# Reshaping a nanobody against a Xanthomonas Knr4/Smi1-like protein

Let me begin with a tyrosine. It sat in a loop of our target, a Knr4/Smi1-like domain-containing protein from an unclassified Xanthomonas, and both CDR1 and CDR3 of the starting nanobody reached for it. Every structure and binding change I describe came from computation, with nothing measured in the lab.

Our target: MDIDLATVHPGLVDAWNFTRENYPKKVACDLEPLKKIEKDCDAAFPADYLAFMGKYGGLQMRFDDPRRLLVEYSIAGNLTREACHLASIMSSKAVLEWYLRLSRPDEHYENIGARIPAKTVPIGVTEAGGEYYLIDLSDRSHGTIWRMAPENHGTWCSEGNAFLGLAAGSFTKLLTKLVTEDDLAAGKMRER

The starting nanobody: QVQLVESGGGSVQAGGSLRLSCAASGSTSSIFEMGWFRQAPGKEREGVAALITGKGKTYYANSVKGRFTVSLDNAKNTVYLQMNSLKPEDTALYYCAAKLDDPDDDGGFDFFRYWGQGTQVTVSA

This is the structural model for those sequences.
């Protein structure tokens, strides 16, 4: 499969050029860390995500050109929609590091199991970290992108992973949904 | 490891100025980028300004462009945020943060990993 960022979201081409120029380790395009994750959780990444990671390696949004997307939460049967920041598509090495940390019980805290749902992988973050965009590798929801809010970190896994936000139906959709602050001010938010 | 300590916060009337400082210590030669973030009550933390140390490139949120200036004193390992023409909307807890180019931390470029304690800025109408 081939993916072309200029076709998917032309407005992100400059963001990728910025990434390549200033964050060379982020665009290394090394798929080996992702293959380790596939083996660990016995599931495959979606083809569009692998194509992006093999061609571009990662993506860093600039401070002066931040991006948000509409995320939908279902809490107690009520739908809530929020415009949430996405600052970075993490390098494959960072994806592996955080997958291993979050998919296992915390060694420092008793009774805290995995902090992310089974067969999900953190692939995106905000500038501060701690808020993750998770790609779902499970058969049921394969390729779905979820957002995990900080208040659900560390304690929610015993309660069935409630409060995940629906960010996008696929990685390609995640990229196409990103809007600038000017677009947001003009009411130009894309559907899931 | 890097430690970051902010100072210079306080109260000022709208139209006034403040200068924040962030002193870095520890493995400072590994610092790739320094950033200023802020968080107002009930809002998400947002990026304000950043400086890529090797290139001296600076970046600003649109809401502060032309009013705020980030700069670095290499001799003191201190980054500054000069805030002019302050508005009540600038009221927030301001944080200094760093990204490292550390060969032992492969995820260091993906987000700001090191943070200061924050310094409060309050701008009255």
């Amino acid at each position: 499969m081939d993916i072309d960022l200029a076709t998917v979201h032309p407005g992100l081409v400059d963001a990728w050029n910025f990434t390549r120029e200033n964050y060379p380790k982020k665009v290394a395009c090394d798929l080996e860390p992702l293959k380790k994750i596939e083996k660990d959780c016995d599931a495959a990444f979606p083809a569009d995500y692998l194509a992006f990671m093999g061609k571009y390696g990662g993506l860093q949004m600039r401070f002066d050109d931040p991006r948000r997307l509409l995320v939908e939460y279902s809490i107690a049967g009520n739908l809530t929609r929020e415009a949430c920041h996405l600052a970075s598509i993490m390098s494959s090495k960072a994806v592996l590091e955080w997958y291993l940390r979050l998919s296992r019980p915390d060694e420092h805290y008793e009774n805290i199991g995995a902090r992310i749902p089974a067969k999900t992988v953190p692939i995106g973050v905000t500038e501060a970290g701690g808020e993750y965009y998770l790609i779902d590798l499970s058969d049921r929801s394969h390729g779905t992108i979820w957002r995990m809010a900080p208040e659900n970190h560390g304690t929610w896994c015993s309660e069935g992973n409630a409060f995940l936000g629906l960010a996008a139906g696929s990685f390609t959709k995640l990229l196409t949904k990103l809007v600038t602050e000017d677009d947001l001010a003009a009411g130009k938010m894309r559907e899931r | 490891q890097v430690q970051l300590v902010e100072s210079g916060g306080g109260s000022v009337q709208a139209g006034g100025s403040l200068r924040l400082s962030c002193a870095a210590s520890g493995s400072t030669s590994s610092i790739f980028e320094m950033g200023w973030f802020r968080q107002a009550p009930g809002k998400e933390r947002e990026g304000v300004a950043a400086l890529i140390t090797g290139k001296g490139k600076t970046y600003y949120a649109n809401s502060v462009k032309g009013r705020f200036t980030v700069s670095l004193d290499n001799a003191k390992n201190t980054v500054y945020l000069q805030m002019n023409s302050l508005k009540p909307e600038d009221t927030a807890l301001y944080y200094c943060a760093a990204k490292l180019d550390d060969p032992d931390d492969d995820g260091g470029f993906d987000f700001f990993r090191y943070w200061g304690q924050g310094t409060q800025v309050t701008v009255s109408a």

Numbering runs sequentially along each chain, without an antibody scheme, which makes that tyrosine the target's Tyr23. A script chose the nanobody mutations, and each design was built on the best so far, which I call the baseline.

## p.Ile52Phe/p.Phe109Trp

p.Ile52Phe/p.Phe109Trp made predicted binding much stronger. In CDR2, Ile52 had rested against the target's Phe18 and Asn22, and phenylalanine also reached Tyr23. In CDR3, Trp109 kept the old contacts with the target's Tyr23 and Lys25 and added Lys26 and Ser91. Larger rings plausibly covered more surface, though this design could not apportion the credit. It became the baseline.

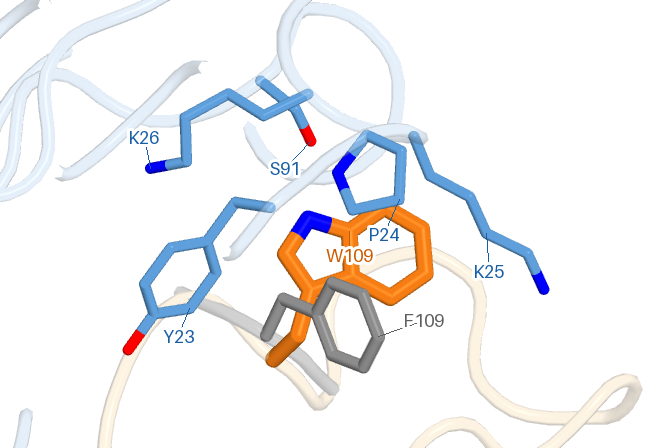
p.Phe109Trp beside the target's Tyr23, Lys25, Lys26 and Ser91, with the old side chain gray, the new one orange and target residues blue. In every panel, a dashed line is a polar contact in that particular model; a bond that most other predictions lack is treated as absent in the text.

## p.Phe32Ile/p.Lys99Asn

The way I saw the prediction, p.Phe32Ile/p.Lys99Asn was a heavy loss for binding. Phe32 in CDR1 had leaned on the target's Tyr23, while Lys99 in CDR3 hydrogen-bonded to it. The mutant could not be placed reliably, so I can only suspect that removing a ring and shortening a donor undermined that grip.

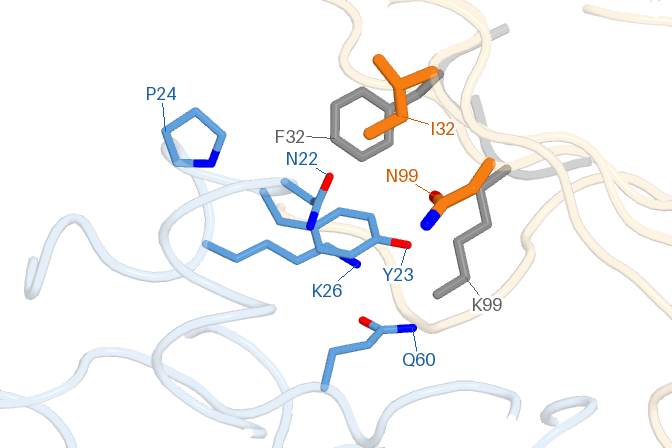
p.Phe32Ile/p.Lys99Asn near the target's Tyr23 and Gln60.

## p.Asp106Tyr

Benchmarked against the baseline, p.Asp106Tyr ranked lower for predicted binding. This CDR3 residue kept its contact with the target's Lys93 and gained Glu97, including a hydrogen bond from its own backbone. Those additions do not explain the loss, though giving up a negative charge near a lysine may have mattered.

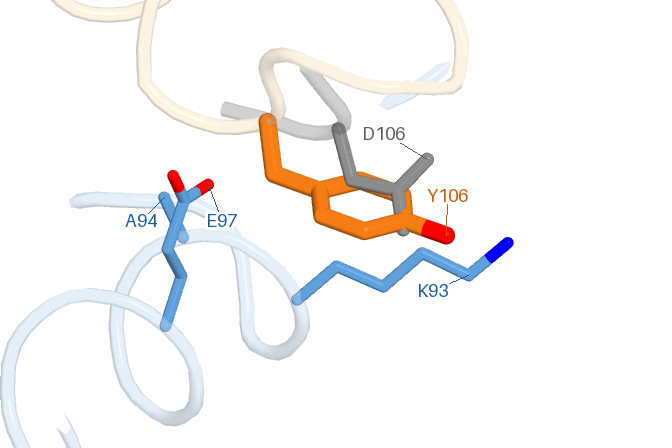
p.Asp106Tyr with the target's Lys93, Ala94 and Glu97.

## p.Tyr59Asp

For p.Tyr59Asp versus the baseline, the predicted binding advantage went to the variant. This CDR2 position gave up the target's Phe18 and Asn22, stayed against Arg62 and Phe63, and now hydrogen-bonded to the backbone of Phe63 and Asp64. The nanobody's Asn62 also engaged that Asp64. Backbone bonding apparently outweighed bringing two aspartates together, and the mutation was carried forward.

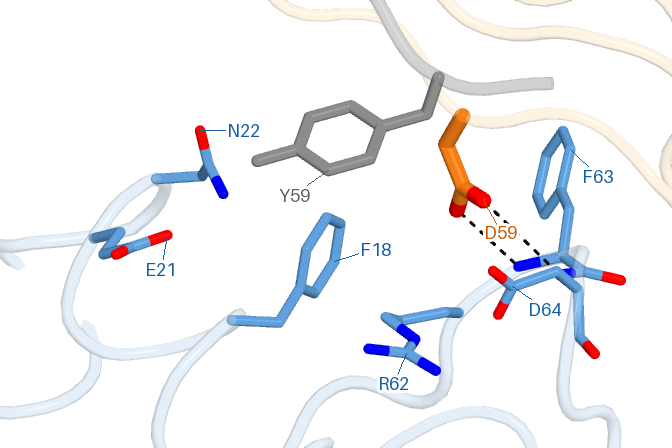
p.Tyr59Asp with the target's Phe18, Asn22, Arg62, Phe63 and Asp64.

## p.Asp101Ser/p.Phe112His

Compared with the baseline, p.Asp101Ser/p.Phe112His was predicted to reduce affinity sharply. In CDR3, serine lost Asp101's salt bridge to the target's Lys25. Histidine lost Phe112's contact with the target's Phe63 and its backbone pairing with Glu127, which it now only grazed. Either the missing charge or the more polar ring could have been responsible.

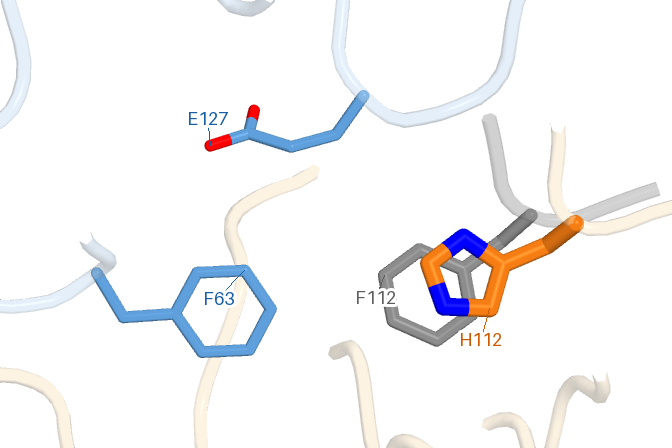
p.Phe112His with the target's Phe63 and Glu127.

## p.Asp59Ile/p.Gly107His

On this prediction, p.Asp59Ile/p.Gly107His made binding much weaker. Ile59 touched the target's Phe18, Phe63 and Asp64, but its hydrocarbon side chain could not reproduce the hydrogen bonds. In CDR3, His107 lay against the target's Ala94, Glu97 and Trp98, losing glycine's backbone bond to Glu97. Both mutations traded hydrogen bonds for bulk, perhaps a poor exchange here.

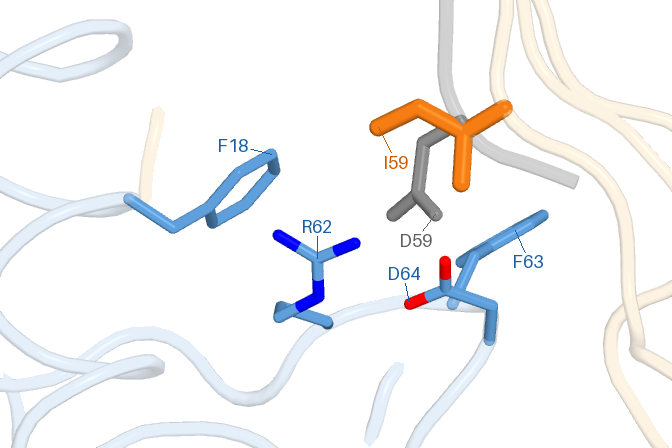
p.Asp59Ile with the target's Phe18, Arg62, Phe63 and Asp64.

## p.Glu33Phe/p.Trp109Tyr

p.Glu33Phe/p.Trp109Tyr made modelled binding far weaker. Glu33 in CDR1 had hydrogen-bonded to the target's Tyr23, which phenylalanine merely brushed. The nanobody shifted, with Tyr109 keeping the target's Tyr23 but leaving Pro24 and Lys25 for Gln60 and Phe63. Glu33 may have helped hold the pose, although it was never mutated alone.

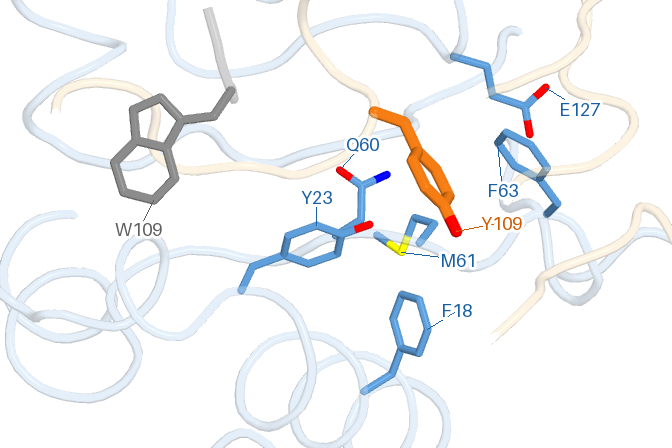
p.Trp109Tyr, with the old binder laid onto the new pose, near the target's Tyr23, Gln60 and Phe63.

## p.Trp109Phe/p.Arg113Asp

As I read the model, p.Trp109Phe/p.Arg113Asp was a loss for binding. Phe109 retained the target's Tyr23 and Lys25 but let go of Pro24. Arg113 in CDR3 had formed a salt bridge with the target's Glu97, despite nearby Arg101, whereas aspartate found no lasting partner. An acid may have been unwelcome near that glutamate.

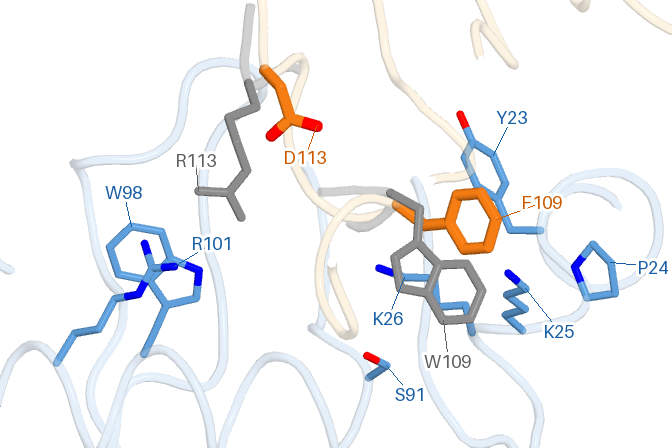
p.Trp109Phe/p.Arg113Asp with the target's Tyr23, Pro24, Lys25 and Arg101.

## p.Phe112Tyr/p.Arg113Asn

Set against the baseline, p.Phe112Tyr/p.Arg113Asn ranked lower for computed binding. Tyr112 preserved the backbone pairing with the target's Glu127 but left Phe63, and Asn113 lost the bridge to Glu97. As with histidine, a more polar ring at 112 had come away from Phe63, though again a second mutation clouded the cause.

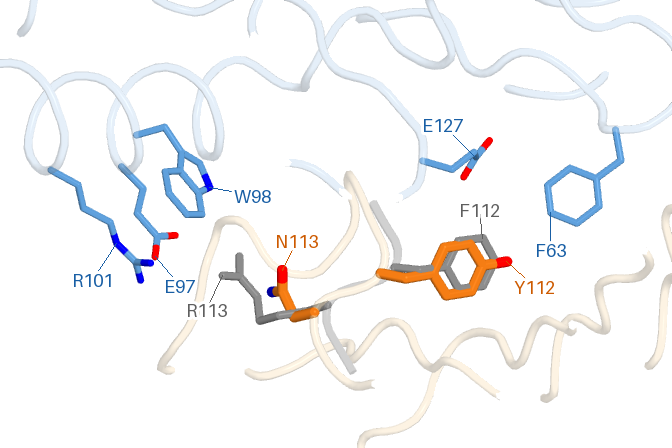
p.Phe112Tyr/p.Arg113Asn with the target's Phe63, Glu97 and Glu127.

## p.Phe52Thr

Between p.Phe52Thr and the baseline, the predicted binding advantage lay with the baseline. Threonine held none of the ring's contacts with the target's Phe18, Asn22 and Tyr23, and the nanobody's Lys99 also lost hold of Tyr23. This single mutation suggested that the aromatic patch needed a large hydrophobic partner.

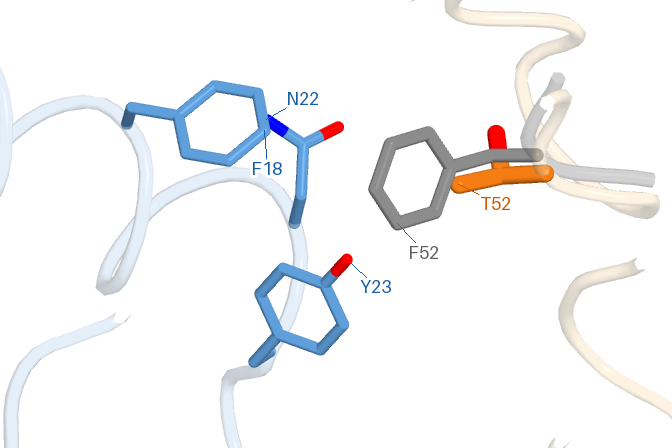
p.Phe52Thr with the target's Phe18, Asn22 and Tyr23.

## p.Asp110Ser/p.Phe111Tyr

Relative to the baseline, p.Asp110Ser/p.Phe111Tyr was expected to reduce affinity. In CDR3, Ser110 turned a salt bridge with the target's Lys26 into a hydrogen bond and lost the bonds to Ser91. Tyr111 stayed against the target's Trp98 and Gly129 but exchanged Val125 for Ala128. Losing the charge or adding a hydroxyl to a greasy patch could each have hurt.

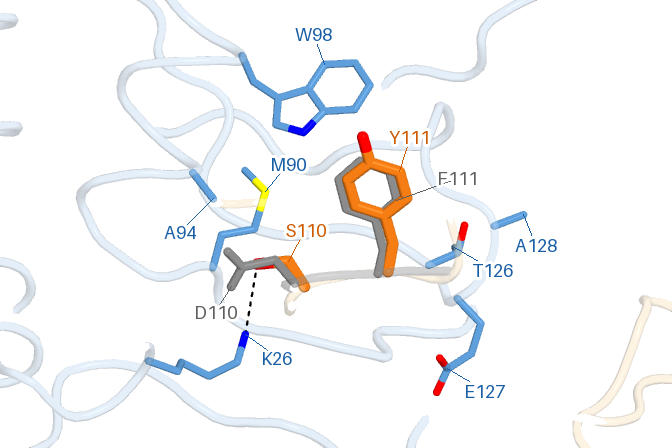
p.Asp110Ser/p.Phe111Tyr with the target's Lys26, Met90, Trp98 and Ala128.

## p.Asp110Glu/p.Arg113Asn

On this prediction, p.Asp110Glu/p.Arg113Asn left binding about the same. Glutamate preserved aspartate's interactions, including those with the target's Lys26 and Ser91, while Asn113 again lacked the bridge to Glu97. Unless the effects cancelled, that bridge was dispensable, which pointed to Tyr112 in the earlier pairing with Asn113. The baseline stayed.

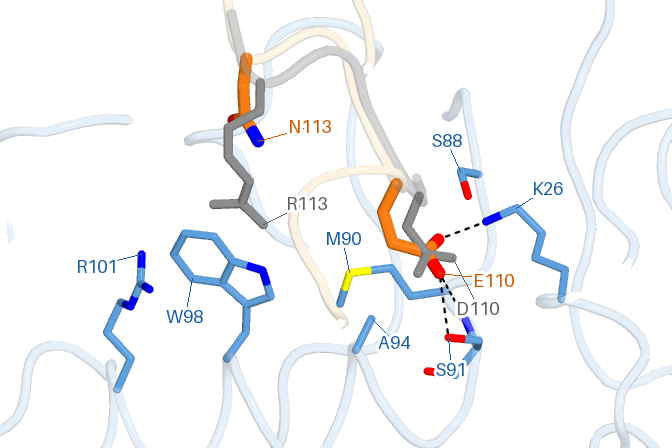
p.Asp110Glu/p.Arg113Asn with the target's Lys26, Met90, Ser91 and Arg101.

## p.Trp109Phe

p.Trp109Phe made essentially no difference to predicted binding. The smaller ring stayed on the target's Lys25, swapping Tyr23 and Pro24 for Lys26 and Ser91. Either ring seemed to serve, so I inferred that Phe52 had driven the first gain, and Asp113 the loss when paired with Phe109. Tryptophan remained in the baseline.

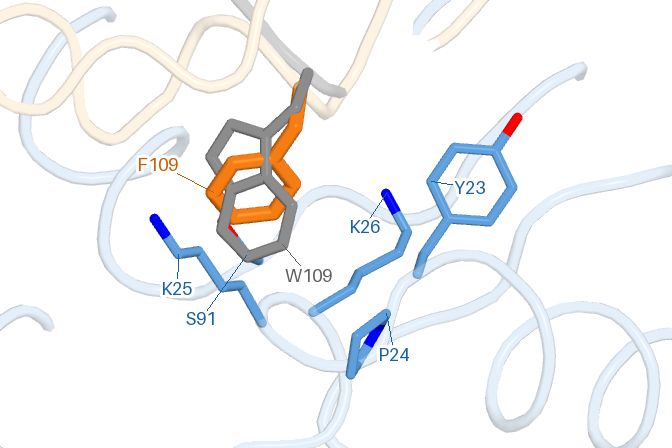
p.Trp109Phe with the target's Tyr23, Pro24, Lys25, Lys26 and Ser91.

## p.Lys57Gly

The way I saw it, p.Lys57Gly was a non-event for modelled binding. By now this CDR2 lysine only skimmed the target's Phe18, Glu21 and Asn22, and glycine made no persistent contact. There was apparently little to lose, and the baseline was unchanged.

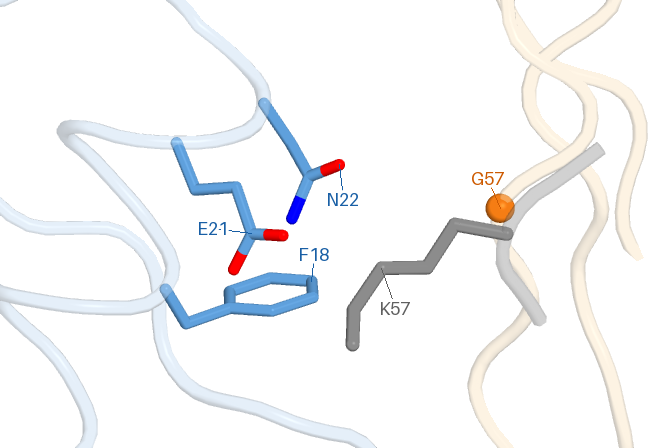
p.Lys57Gly with the target's Phe18, Glu21 and Asn22.

## p.Lys57Thr/p.Phe111Trp

Benchmarked against the baseline, p.Lys57Thr/p.Phe111Trp ranked higher for predicted binding. Threonine replaced lysine's glancing contacts with a hydrogen bond to the target's Asn22. Trp111 kept the target's Trp98, Val125 and Gly129 and spread onto Met90, Glu127 and Ala128. Both the short hydroxyl side chain and the broader ring plausibly helped, and they entered the baseline together.

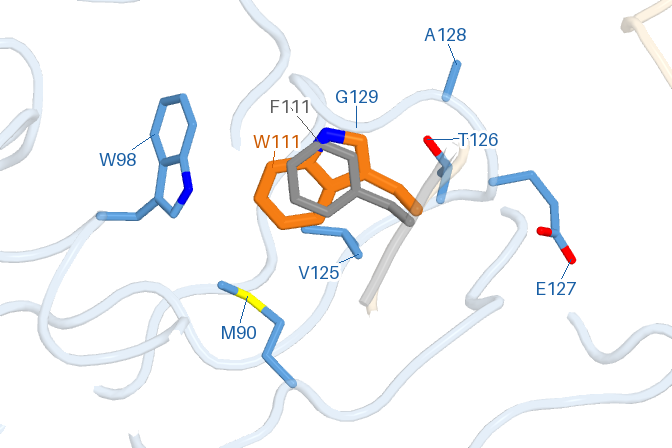
p.Phe111Trp with the target's Met90, Trp98, Val125, Glu127, Ala128 and Gly129.

## p.Phe32Pro/p.Phe52Tyr

For p.Phe32Pro/p.Phe52Tyr versus the baseline, predicted binding favored the baseline by a wide margin. Tyr52 retained the target's Phe18, Asn22 and Tyr23, but Pro32 lost Tyr23 and may have distorted CDR1. I suspected the proline, although a cost from tyrosine's hydroxyl could not be excluded.

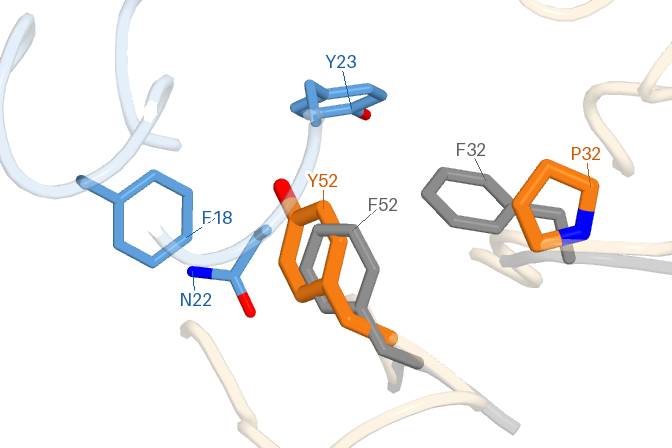
p.Phe32Pro/p.Phe52Tyr with the target's Phe18, Asn22 and Tyr23.

## What the target asked of a binder

The best design carried p.Ile52Phe/p.Lys57Thr/p.Tyr59Asp/p.Phe109Trp/p.Phe111Trp. Its interface was confidently modelled, and it was predicted to bind far better than the start.

Its sequence: QVQLVESGGGSVQAGGSLRLSCAASGSTSSIFEMGWFRQAPGKEREGVAALFTGKGTTDYANSVKGRFTVSLDNAKNTVYLQMNSLKPEDTALYYCAAKLDDPDDDGGWDWFRYWGQGTQVTVSA

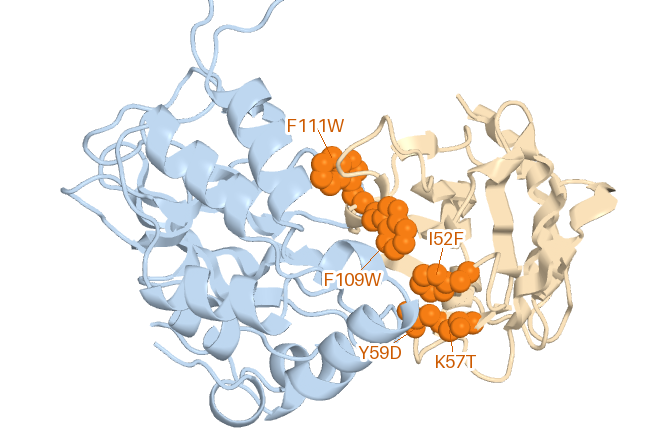
The final complex, with the target pale blue, the nanobody pale orange and side chains differing from the start as orange spheres.

So what did the predictions favor? Above all, they favored surrounding the target's Tyr23, with rings from the nanobody's Phe32 and Phe52 and hydrogen bonds from its Glu33 and Lys99. Binder position 109 accepted tryptophan or phenylalanine against the target's Lys25.

Elsewhere, they favored the nanobody's Asp59 against the backbone of the target's Phe63 and Asp64, and its Phe112 between the target's Phe63 and Glu127. Acids at binder positions 101 and 110 matched the target's Lys25 and Lys26, with either acid tolerated at 110. The nanobody's Trp111 beside the target's Trp98 was favored jointly with its Thr57 beside the target's Asn22.

On the binder, the predictions argued against a small residue at 52 and tyrosine at 106. Less certainly, since these came in pairs, they disfavored stripping away Tyr23's partners, neutralizing the acids at 59, 101 and 110, adding bulk at 107, and placing a polar ring at 112 or an acid at 113.